Target, the gammaproteobacterial UPF0250 protein CMP96_02780: MQQPPTIEFPCEYPIKVIGIASTEFRQSVVRILKSFDERLSDQAIAVQPSAKGNYESIKVTLTATSESMLVKLFAELKTLPDLKMVL

Starting nanobody, numbered sequentially along the chain: QVQLVESGGGLVQAGGSLRLSCAASGFSVSINNMAWYRQAPGKEREWVAAIIVILRTTKYADSVKGRFTISRDNAKNTVYLQMNSLKPEDTAVYYCYVLQRDDYWGQGTQVTVSA

Predicted structure:
């Protein structure tokens, strides 16, 4: 029987956070991301506004050490009031 | 190399249904988050639905919740978007999406919903 692959840790985990564009939202997202990966520099975080500027995406690749780390990260991001989606 | 090939778009009357497919190659859909986006003429591309692998869940934009369903078939390495109760406002090019280290998009498939 073939088994589909599963996520193995540690791994490089790309993440995209989408929300209502604001300085407050961006700063909150960056603070949360850095609390999970202390080596993360501002230059490693890519912010891309939507075409009309109402939304922005924040992209980073984290070093993920476990499934529980990612679950906690997603849970913290979901607390942000302007969050639309985390991929 | 990552490839995403969408299919299943077309012209349908309001209230109808369509099923979009996204055949993926170069990576496994079983371990990568997959999403559907759409872009209507003159509007920005917007997220529609996603599968979040690590959380074992699916997420939907408010505008499609209850009408659209994202799913996958790991054996076929394919992601689907079942679209029911279609409205003219759903008219757009629909894109399959995967986040690896960078963004990867399919070429898109047109969905047109007529009154």
């Amino acid at each position: 029987m073939q088994q589909p692959p599963t996520i193995e840790f540690p791994c490089e985990y790309p993440i995209k956070v989408i929300g209502i564009a604001s300085t407050e939202f961006r700063q909150s997202v960056v603070r949360i991301l850095k609390s999970f990966d202390e080596r993360l520099s501002d230059q490693a975080i890519a912010v891309q506004p939507s075409a009309k500027g109402n939304y922005e995406s924040i992209k980073v690749t984290l070093t993920a050490t476990s499934e529980s780390m990612l679950v906690k990260l997603f849970a913290e991001l979901k607390t942000l009031p302007d969050l639309k989606m985390v991929l | 190399q990552v490839q995403l090939v969408e299919s299943g778009g077309g012209l349908v009357q309001a209230g109808g249904s369509l099923r979009l497919s996204c055949a993926a190659s170069g990576f496994s859909v079983s371990i990568n988050n997959m999403a559907w986006y759409r872009q209507a003429p003159g509007k920005e591309r917007e997220w529609v639905a996603a599968i979040i692998v690590i959380l074992r869940t699916t997420k939907y934009a408010d505008s499609v919740k209850g009408r659209f369903t994202i799913s996958r078939d790991n054996a076929k390495n394919t992601v689907y978007l079942q679209m029911n109760s279609l409205k003219p406002e759903d008219t757009a090019v629909y894109y399959c999406y995967v986040l690896q280290r960078d963004d990867y998009w399919g070429q898109g498939t047109q969905v047109t919903v007529s009154a």

All structures and binding outcomes described here were predicted computationally, and none has been measured.

## Mutant 1: Leu99Phe

Leu99Phe, in CDR3, was expected to enhance affinity over the starting nanobody. Leucine had rested against target Pro14, Ile15 and Lys16, and phenylalanine kept those contacts while also reaching target Lys59. A broad ring may cover the hydrocarbon stems of these lysines more fully. Elsewhere, binder Tyr97 gained packing against target Lys16, while binder Ile52 and Arg101 lost packing with target Leu87 and Thr61, respectively. This mutant became the best design so far.

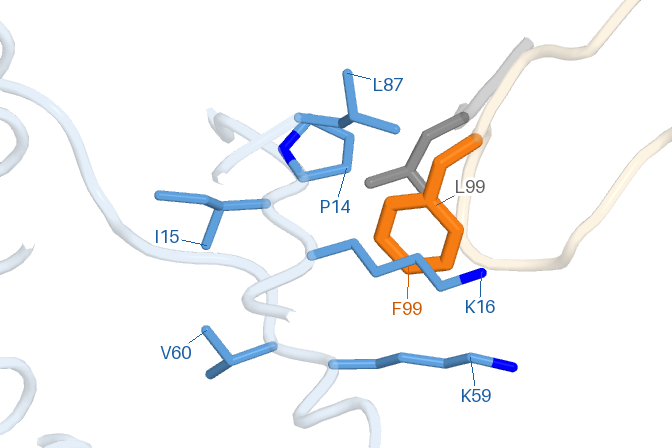
Leu99Phe near target Pro14, Ile15, Lys16 and Lys59, with the old side chain in gray, the new one in orange and target residues in blue. Dashes in these pictures mark polar contacts in a single prediction; some don't hold up in repeat predictions, and the text doesn't count them.

## Mutant 2: Asn33Pro

With Asn33Pro in CDR1, predicted affinity was much lower than for the best design so far. Both residues touched target Leu87, but binder Ser28, Ser30 and Ile31 all lost contact with target Pro5, including the hydrogen bond from Ser30 to its backbone. Proline restricts backbone geometry and lacks an amide hydrogen, so it may have distorted the loop. Asn33 was kept.

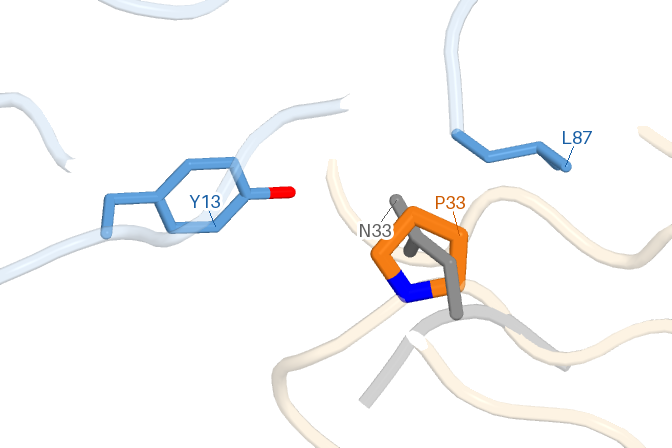
Asn33Pro with target Tyr13 and Leu87.

## Mutant 3: Ser30Leu/Ile31Asp

The CDR1 pair Ser30Leu/Ile31Asp was expected to reduce affinity. Leu30 lay along target Gln3, Pro4 and Pro5 but could not supply serine's hydrogen bond. Asp31 hydrogen-bonded to target Thr6, giving up isoleucine's contacts with Pro5 and Ile7. Binder Ser28, Ile54 and Asn74 also lost packing. A charged residue may suit this largely nonpolar stretch poorly, although the effects of the substitutions could not be separated. Neither was adopted.

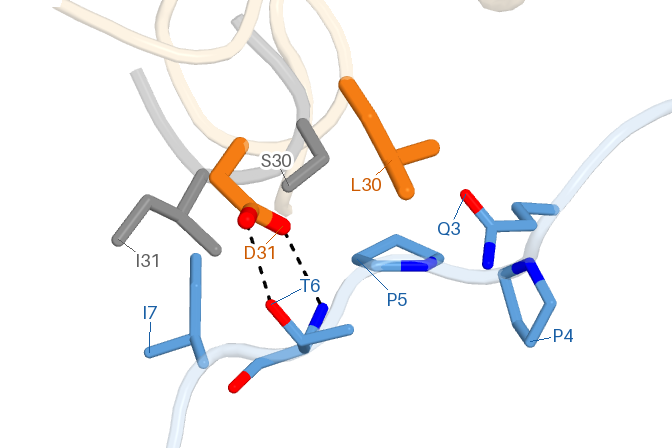
Ser30Leu/Ile31Asp beside the target segment from Gln3 to Ile7.

## Mutant 4: Tyr97Gln/Arg101Val

Predicted affinity fell sharply with Tyr97Gln/Arg101Val, both in CDR3. Tyr97 had hydrogen-bonded to target Lys16 and packed against Lys16 and Leu87, whereas Arg101 had only grazed target Glu12, Pro14 and Thr61. The mutant could not be placed reliably on the target, so its contacts were unknown. Loss of the aromatic ring was a plausible cause, but valine may also have contributed. The pair was dropped.

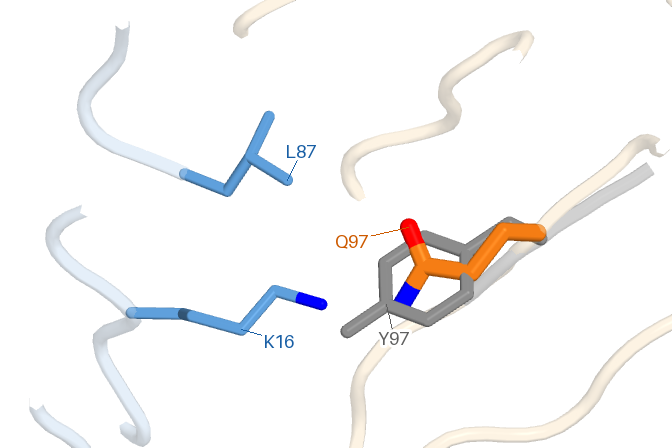
The Tyr97Gln substitution with target Lys16 and Leu87.

## Mutant 5: Arg101Ile

Arg101Ile, on its own, was expected to reduce affinity greatly. Arginine had been only lightly in touch with target Glu12, Pro14 and Thr61, and isoleucine remained marginally close to Pro14 and Thr61. Farther away, binder Ile31 lost contact with target Pro5. These small changes did not explain so large an effect. Arg101 stayed in place.

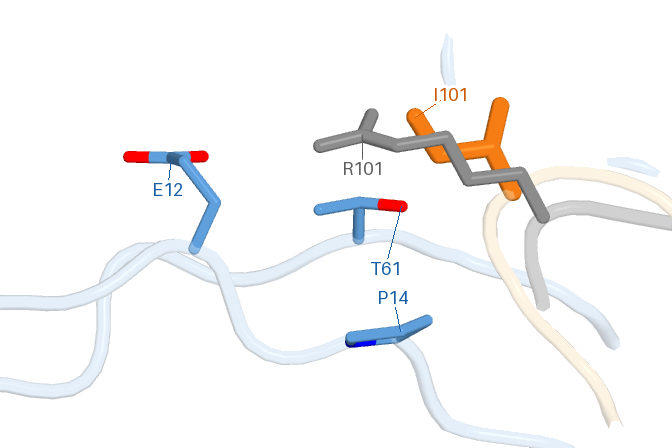
Arg101Ile near target Glu12, Pro14 and Thr61.

## Mutant 6: Arg56Met

In CDR2, Arg56Met gave a far lower predicted affinity. Arginine had formed a salt bridge with Glu67 on a target helix, while the uncharged methionine settled against target Pro4 instead. CDR1 loosened too, with binder Ser28 and Ser30 losing target Pro5 and binder Ile31 losing target Thr6. The charge pair probably helped position the nanobody in a way that nonpolar packing could not replace. The arginine was retained.

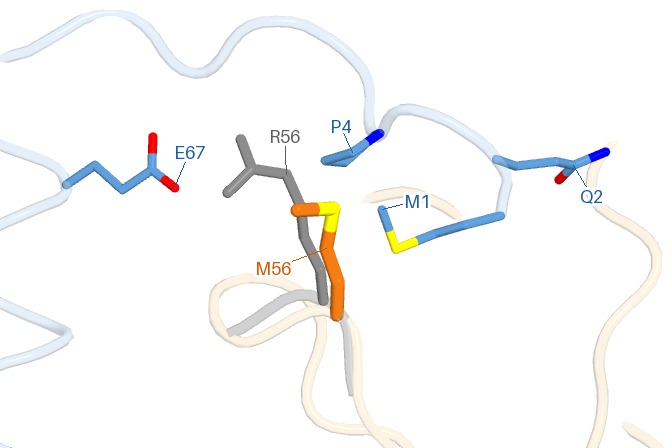
Arg56Met with target Met1, Gln2, Pro4 and Glu67.

## Mutant 7: Ser28Tyr/Ile52Leu

Ser28Tyr/Ile52Leu, spanning CDR1 and CDR2, had a higher predicted affinity than the best design so far. Tyr28 met target Pro5 as serine had, and aromatic rings often pack well against proline. Leu52 gave up isoleucine's contact with target Phe74 and only brushed Val86 and Leu87. Binder Ile54 exchanged target Phe9 for Ile7, while binder Ile31 and Ala35 lost target Pro5 and Leu87, respectively.

Better coverage of Pro5 or repacking of CDR2 might account for the gain, but neither substitution was tried alone. Both were carried forward with Leu99Phe as the new best design so far.

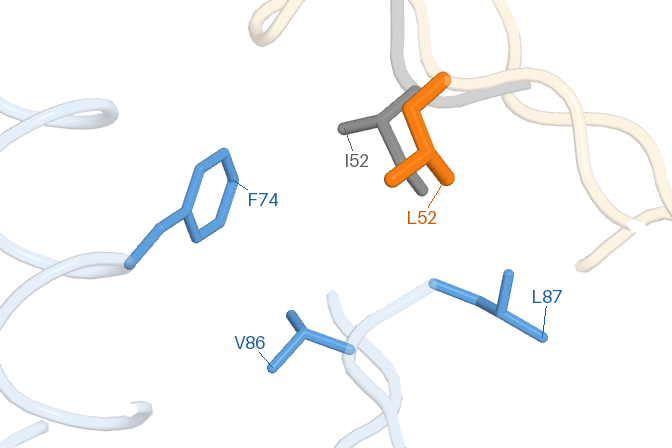
The Ile52Leu substitution near target Phe74, Val86 and Leu87.

## Mutant 8: Asp103Tyr

Asp103Tyr, in CDR3, was expected to reduce affinity drastically. Aspartate had made salt bridges with Lys16 and Lys59 on the target's strands, and with tyrosine no dependable binding arrangement emerged. This pair of positive charges probably needed an acidic partner, a role that a bulky neutral ring could not fill. Asp103 was kept.

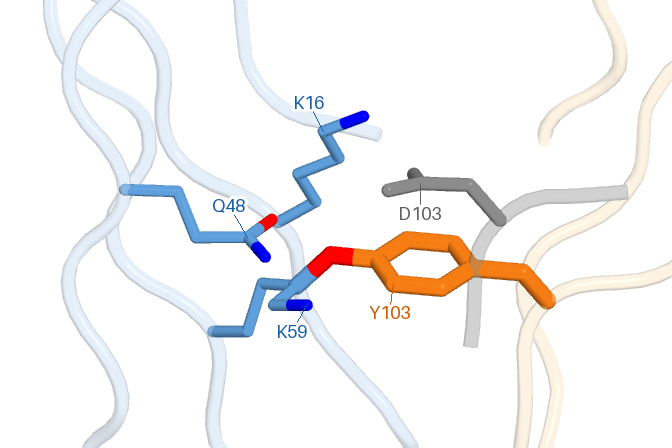
Asp103Tyr with target Lys16, Gln48 and Lys59.

## Mutant 9: Tyr97Trp

Predicted affinity was lower with Tyr97Trp. Tryptophan preserved the contact with target Leu87 and lay against Lys16, but tyrosine's hydrogen bond to that lysine disappeared. Binder Arg101 also lost its packing against target Pro14. The site seemed to prefer a ring carrying a hydroxyl, which can accept a hydrogen bond from lysine, to a larger aromatic surface. The substitution was not taken further.

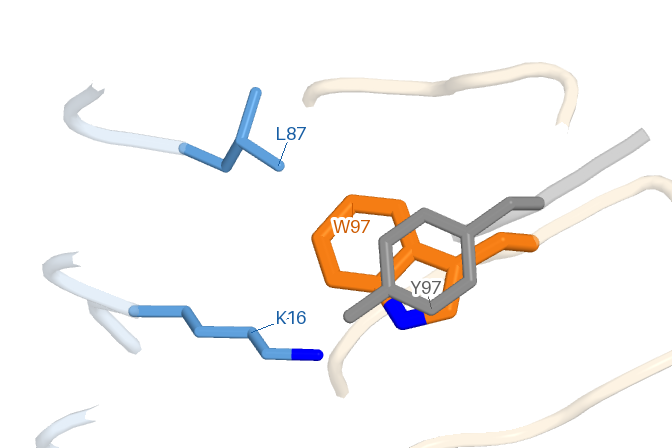
Tyr97Trp beside target Lys16 and Leu87.

## Mutant 10: Arg56Thr/Phe99Met

Combining Arg56Thr with Phe99Met made predicted affinity much lower. Thr56 lost the salt bridge to target Glu67 and found no lasting partner. Met99 retained phenylalanine's contacts with target Pro14, Ile15, Lys16 and Lys59, and binder Arg101 traded packing against target Pro14 for a salt bridge with Glu12. Given the Arg56Met result, the missing charge at position 56 was the likelier cause, though a cost from Met99 could not be excluded. Both were discarded.

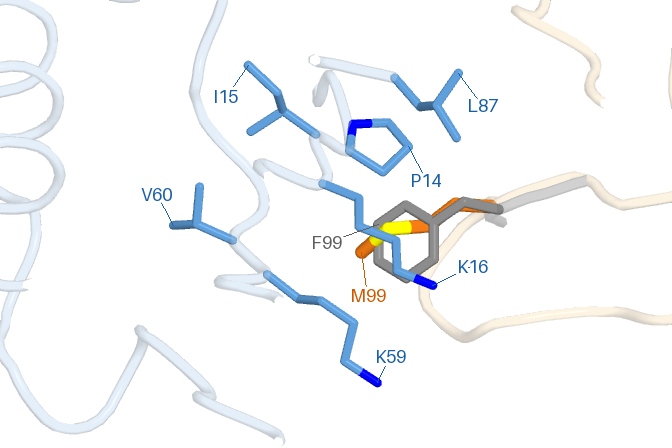
The Phe99Met substitution near target Pro14, Ile15, Lys16 and Lys59.

## Mutant 11: Tyr28Phe

Tyr28Phe left predicted affinity essentially unchanged. Phenylalanine sat against target Pro5 just as tyrosine had, suggesting that the ring supplied the contact and the hydroxyl added little. With no clear gain, the best design so far kept Tyr28.

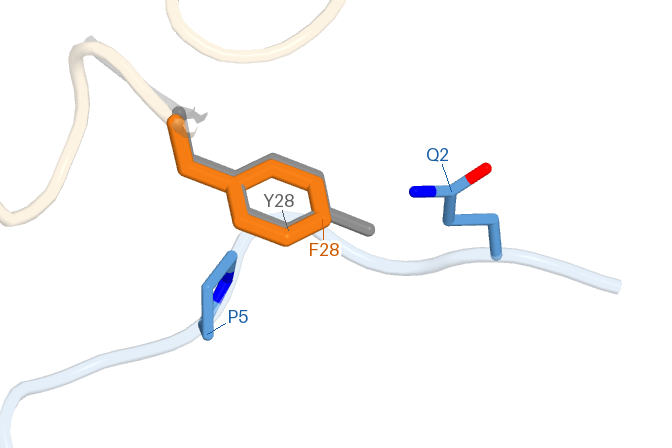
Tyr28Phe with target Gln2 and Pro5.

## Mutant 12: Ile54Val/Leu55Gly

A large reduction in affinity was expected from Ile54Val/Leu55Gly in CDR2. Ile54 had reached target Ile7, Tyr13, Glu67, Leu70 and Phe74, while the shorter valine touched only the helix residues Leu70, Val71 and Phe74. Gly55 lost leucine's packing against target Phe74 and merely skimmed Glu67. Binder Val53 picked up target Ile7, but the Arg56 salt bridge and the Arg101 contact with target Pro14 were lost. Together, the smaller residues probably underfilled this hydrophobic patch and loosened the loop. Neither was kept.

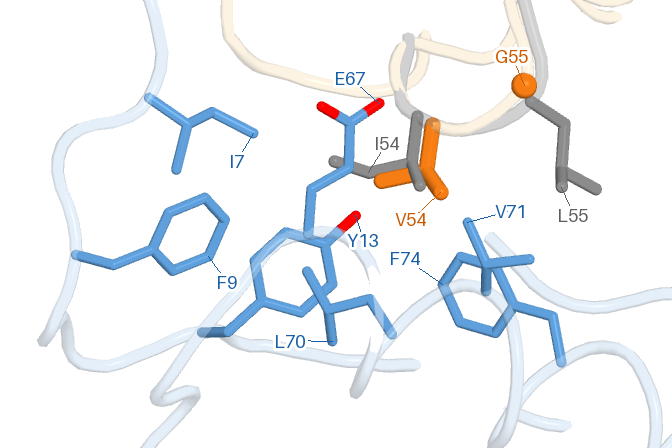
Ile54Val/Leu55Gly among target Ile7, Tyr13, Glu67, Leu70, Val71 and Phe74.

## Mutant 13: Arg101Ser

With Arg101Ser, predicted affinity stayed about the same. In the best design so far, arginine packed against target Pro14 and hydrogen-bonded to Thr61, while serine hardly reached either. Those contacts, and the positive charge, therefore appeared dispensable. The earlier penalty for isoleucine might have reflected its branched, nonpolar side chain, although it was tried on a different parent design. Arg101 remained.

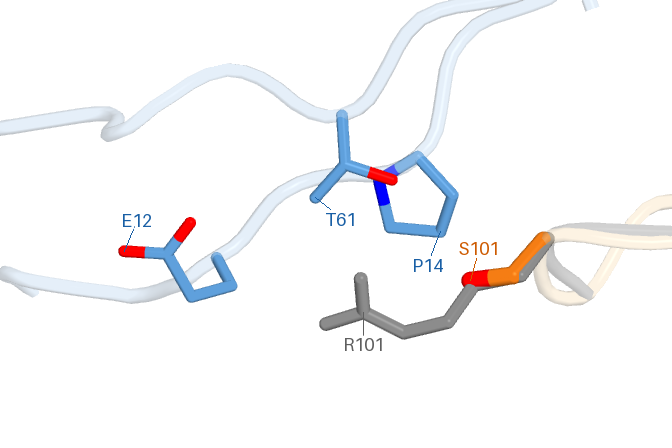
Arg101Ser near target Glu12, Pro14 and Thr61.

## Mutant 14: Ile31Arg

The CDR1 substitution Ile31Arg was expected to reduce affinity substantially. Isoleucine had packed against target Thr6 and Ile7, whereas arginine offered only a hydrogen bond to the Thr6 backbone. Binder Arg101 also lost target Pro14. As with the mutant containing Asp31, polar bonding seemed a poor exchange for nonpolar contact with target Ile7. Ile31 was retained.

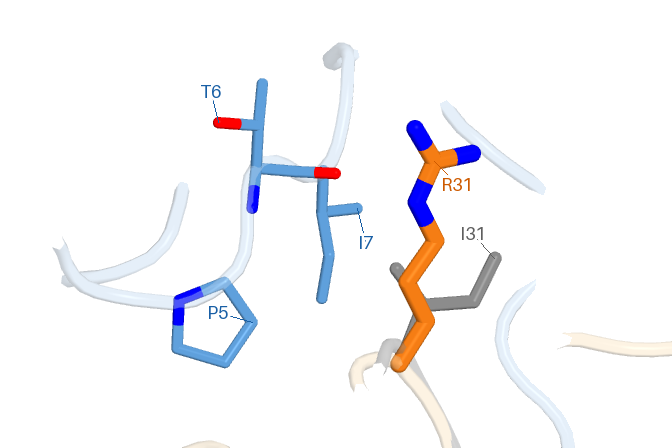
Ile31Arg beside target Pro5, Thr6 and Ile7.

## Mutant 15: Ala50Gly/Val53Arg

Predicted affinity was far lower for Ala50Gly/Val53Arg in CDR2. Ala50 had lightly touched target Met85 and Leu87, and glycine grazed only Met85. Arg53 packed against target Ile7 and Tyr13, where valine had scarcely reached Ile7. Binder Ala35 and Leu52 gained packing too, but the Ser30 hydrogen bond, the Arg56 salt bridge and the Arg101 contact with target Pro14 disappeared. A bulky charge among nonpolar residues, extra flexibility from glycine, or both may have shifted the interface. The pair was set aside.

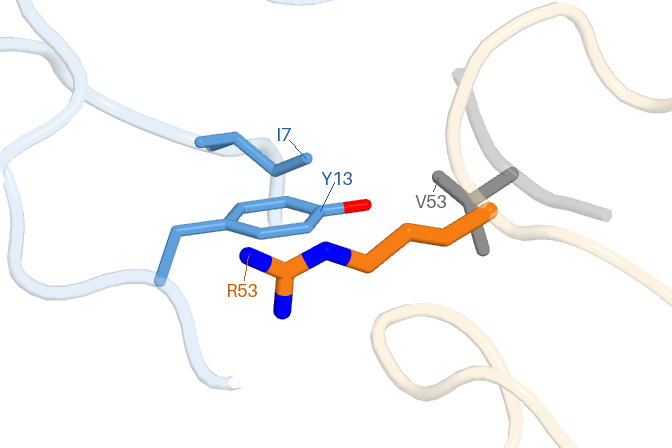
The Val53Arg substitution with target Ile7 and Tyr13.

## Mutant 16: Ile31Phe/Tyr97Gln

Ile31Phe/Tyr97Gln was expected to reduce affinity severely. Ile31 had contacted target Thr6 and Ile7, and Tyr97 had engaged target Lys16 and Leu87, but the mutant's placement was too uncertain to assign new contacts. Both mutants containing Gln97 behaved this way, which pointed toward loss of the tyrosine without proving it. The effect of Phe31 alone remained unknown, and neither substitution was adopted.

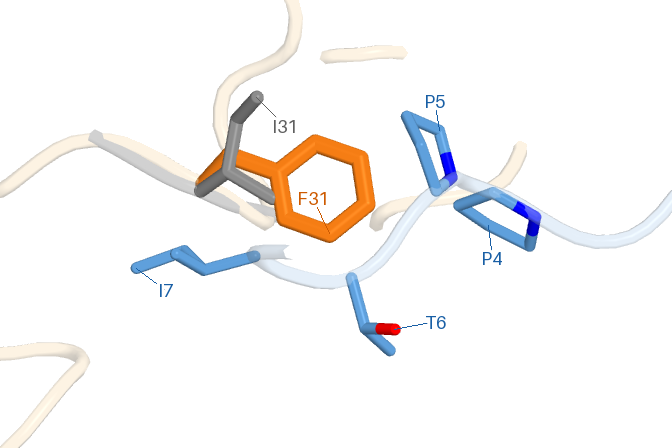
Ile31Phe near target Pro4, Pro5, Thr6 and Ile7, with the mutant overlaid on the earlier design's pose.

## Final design and target preferences

The best design overall was mutant 7, carrying Ser28Tyr, Ile52Leu and Leu99Phe. Its predicted affinity was much higher than that of the starting nanobody, and its interface was modelled with confidence.

Final sequence: QVQLVESGGGLVQAGGSLRLSCAASGFYVSINNMAWYRQAPGKEREWVAAILVILRTTKYADSVKGRFTISRDNAKNTVYLQMNSLKPEDTAVYYCYVFQRDDYWGQGTQVTVSA

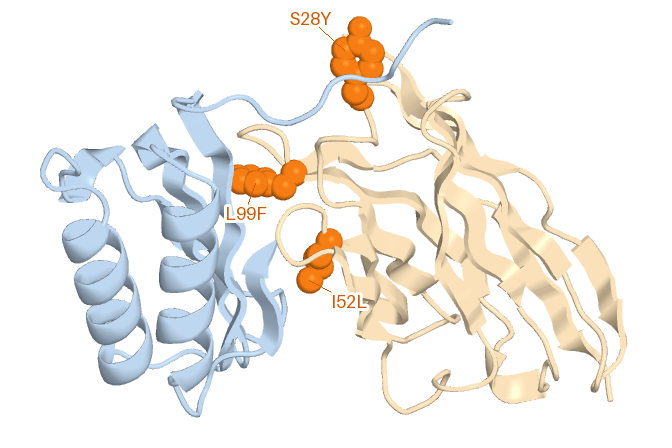
The final complex, with the target in pale blue, the binder in pale orange and side chains that differ from the start as orange spheres.

On the target's strands, the predictions favored an acidic residue at binder position 103 to pair with target Lys16 and Lys59. Phenylalanine was preferred to leucine at 99 for covering target Pro14, Ile15 and those lysines. Tyrosine suited position 97, where it combined packing against target Leu87 with a hydrogen bond to Lys16.

At the target's helix, they favored a positive charge at binder position 56 opposite target Glu67, and sizeable aliphatic residues at 54 and 55, judged together, against the patch around target Leu70 and Phe74. Along the target's N-terminal loop, the preferred design had a ring at 28 against Pro5, a serine at 30 bonding to the Pro5 backbone, and isoleucine at 31 against Thr6 and Ile7. Tyrosine and phenylalanine served equally at 28, as did arginine and serine at 101.

The predictions disfavored removing the charge at binder position 56 or 103, shrinking 54 and 55 together, and introducing proline at 33, arginine at 31, tryptophan at 97 or isoleucine at 101. Added contacts did not compensate in mutants that lost the salt bridge to target Glu67.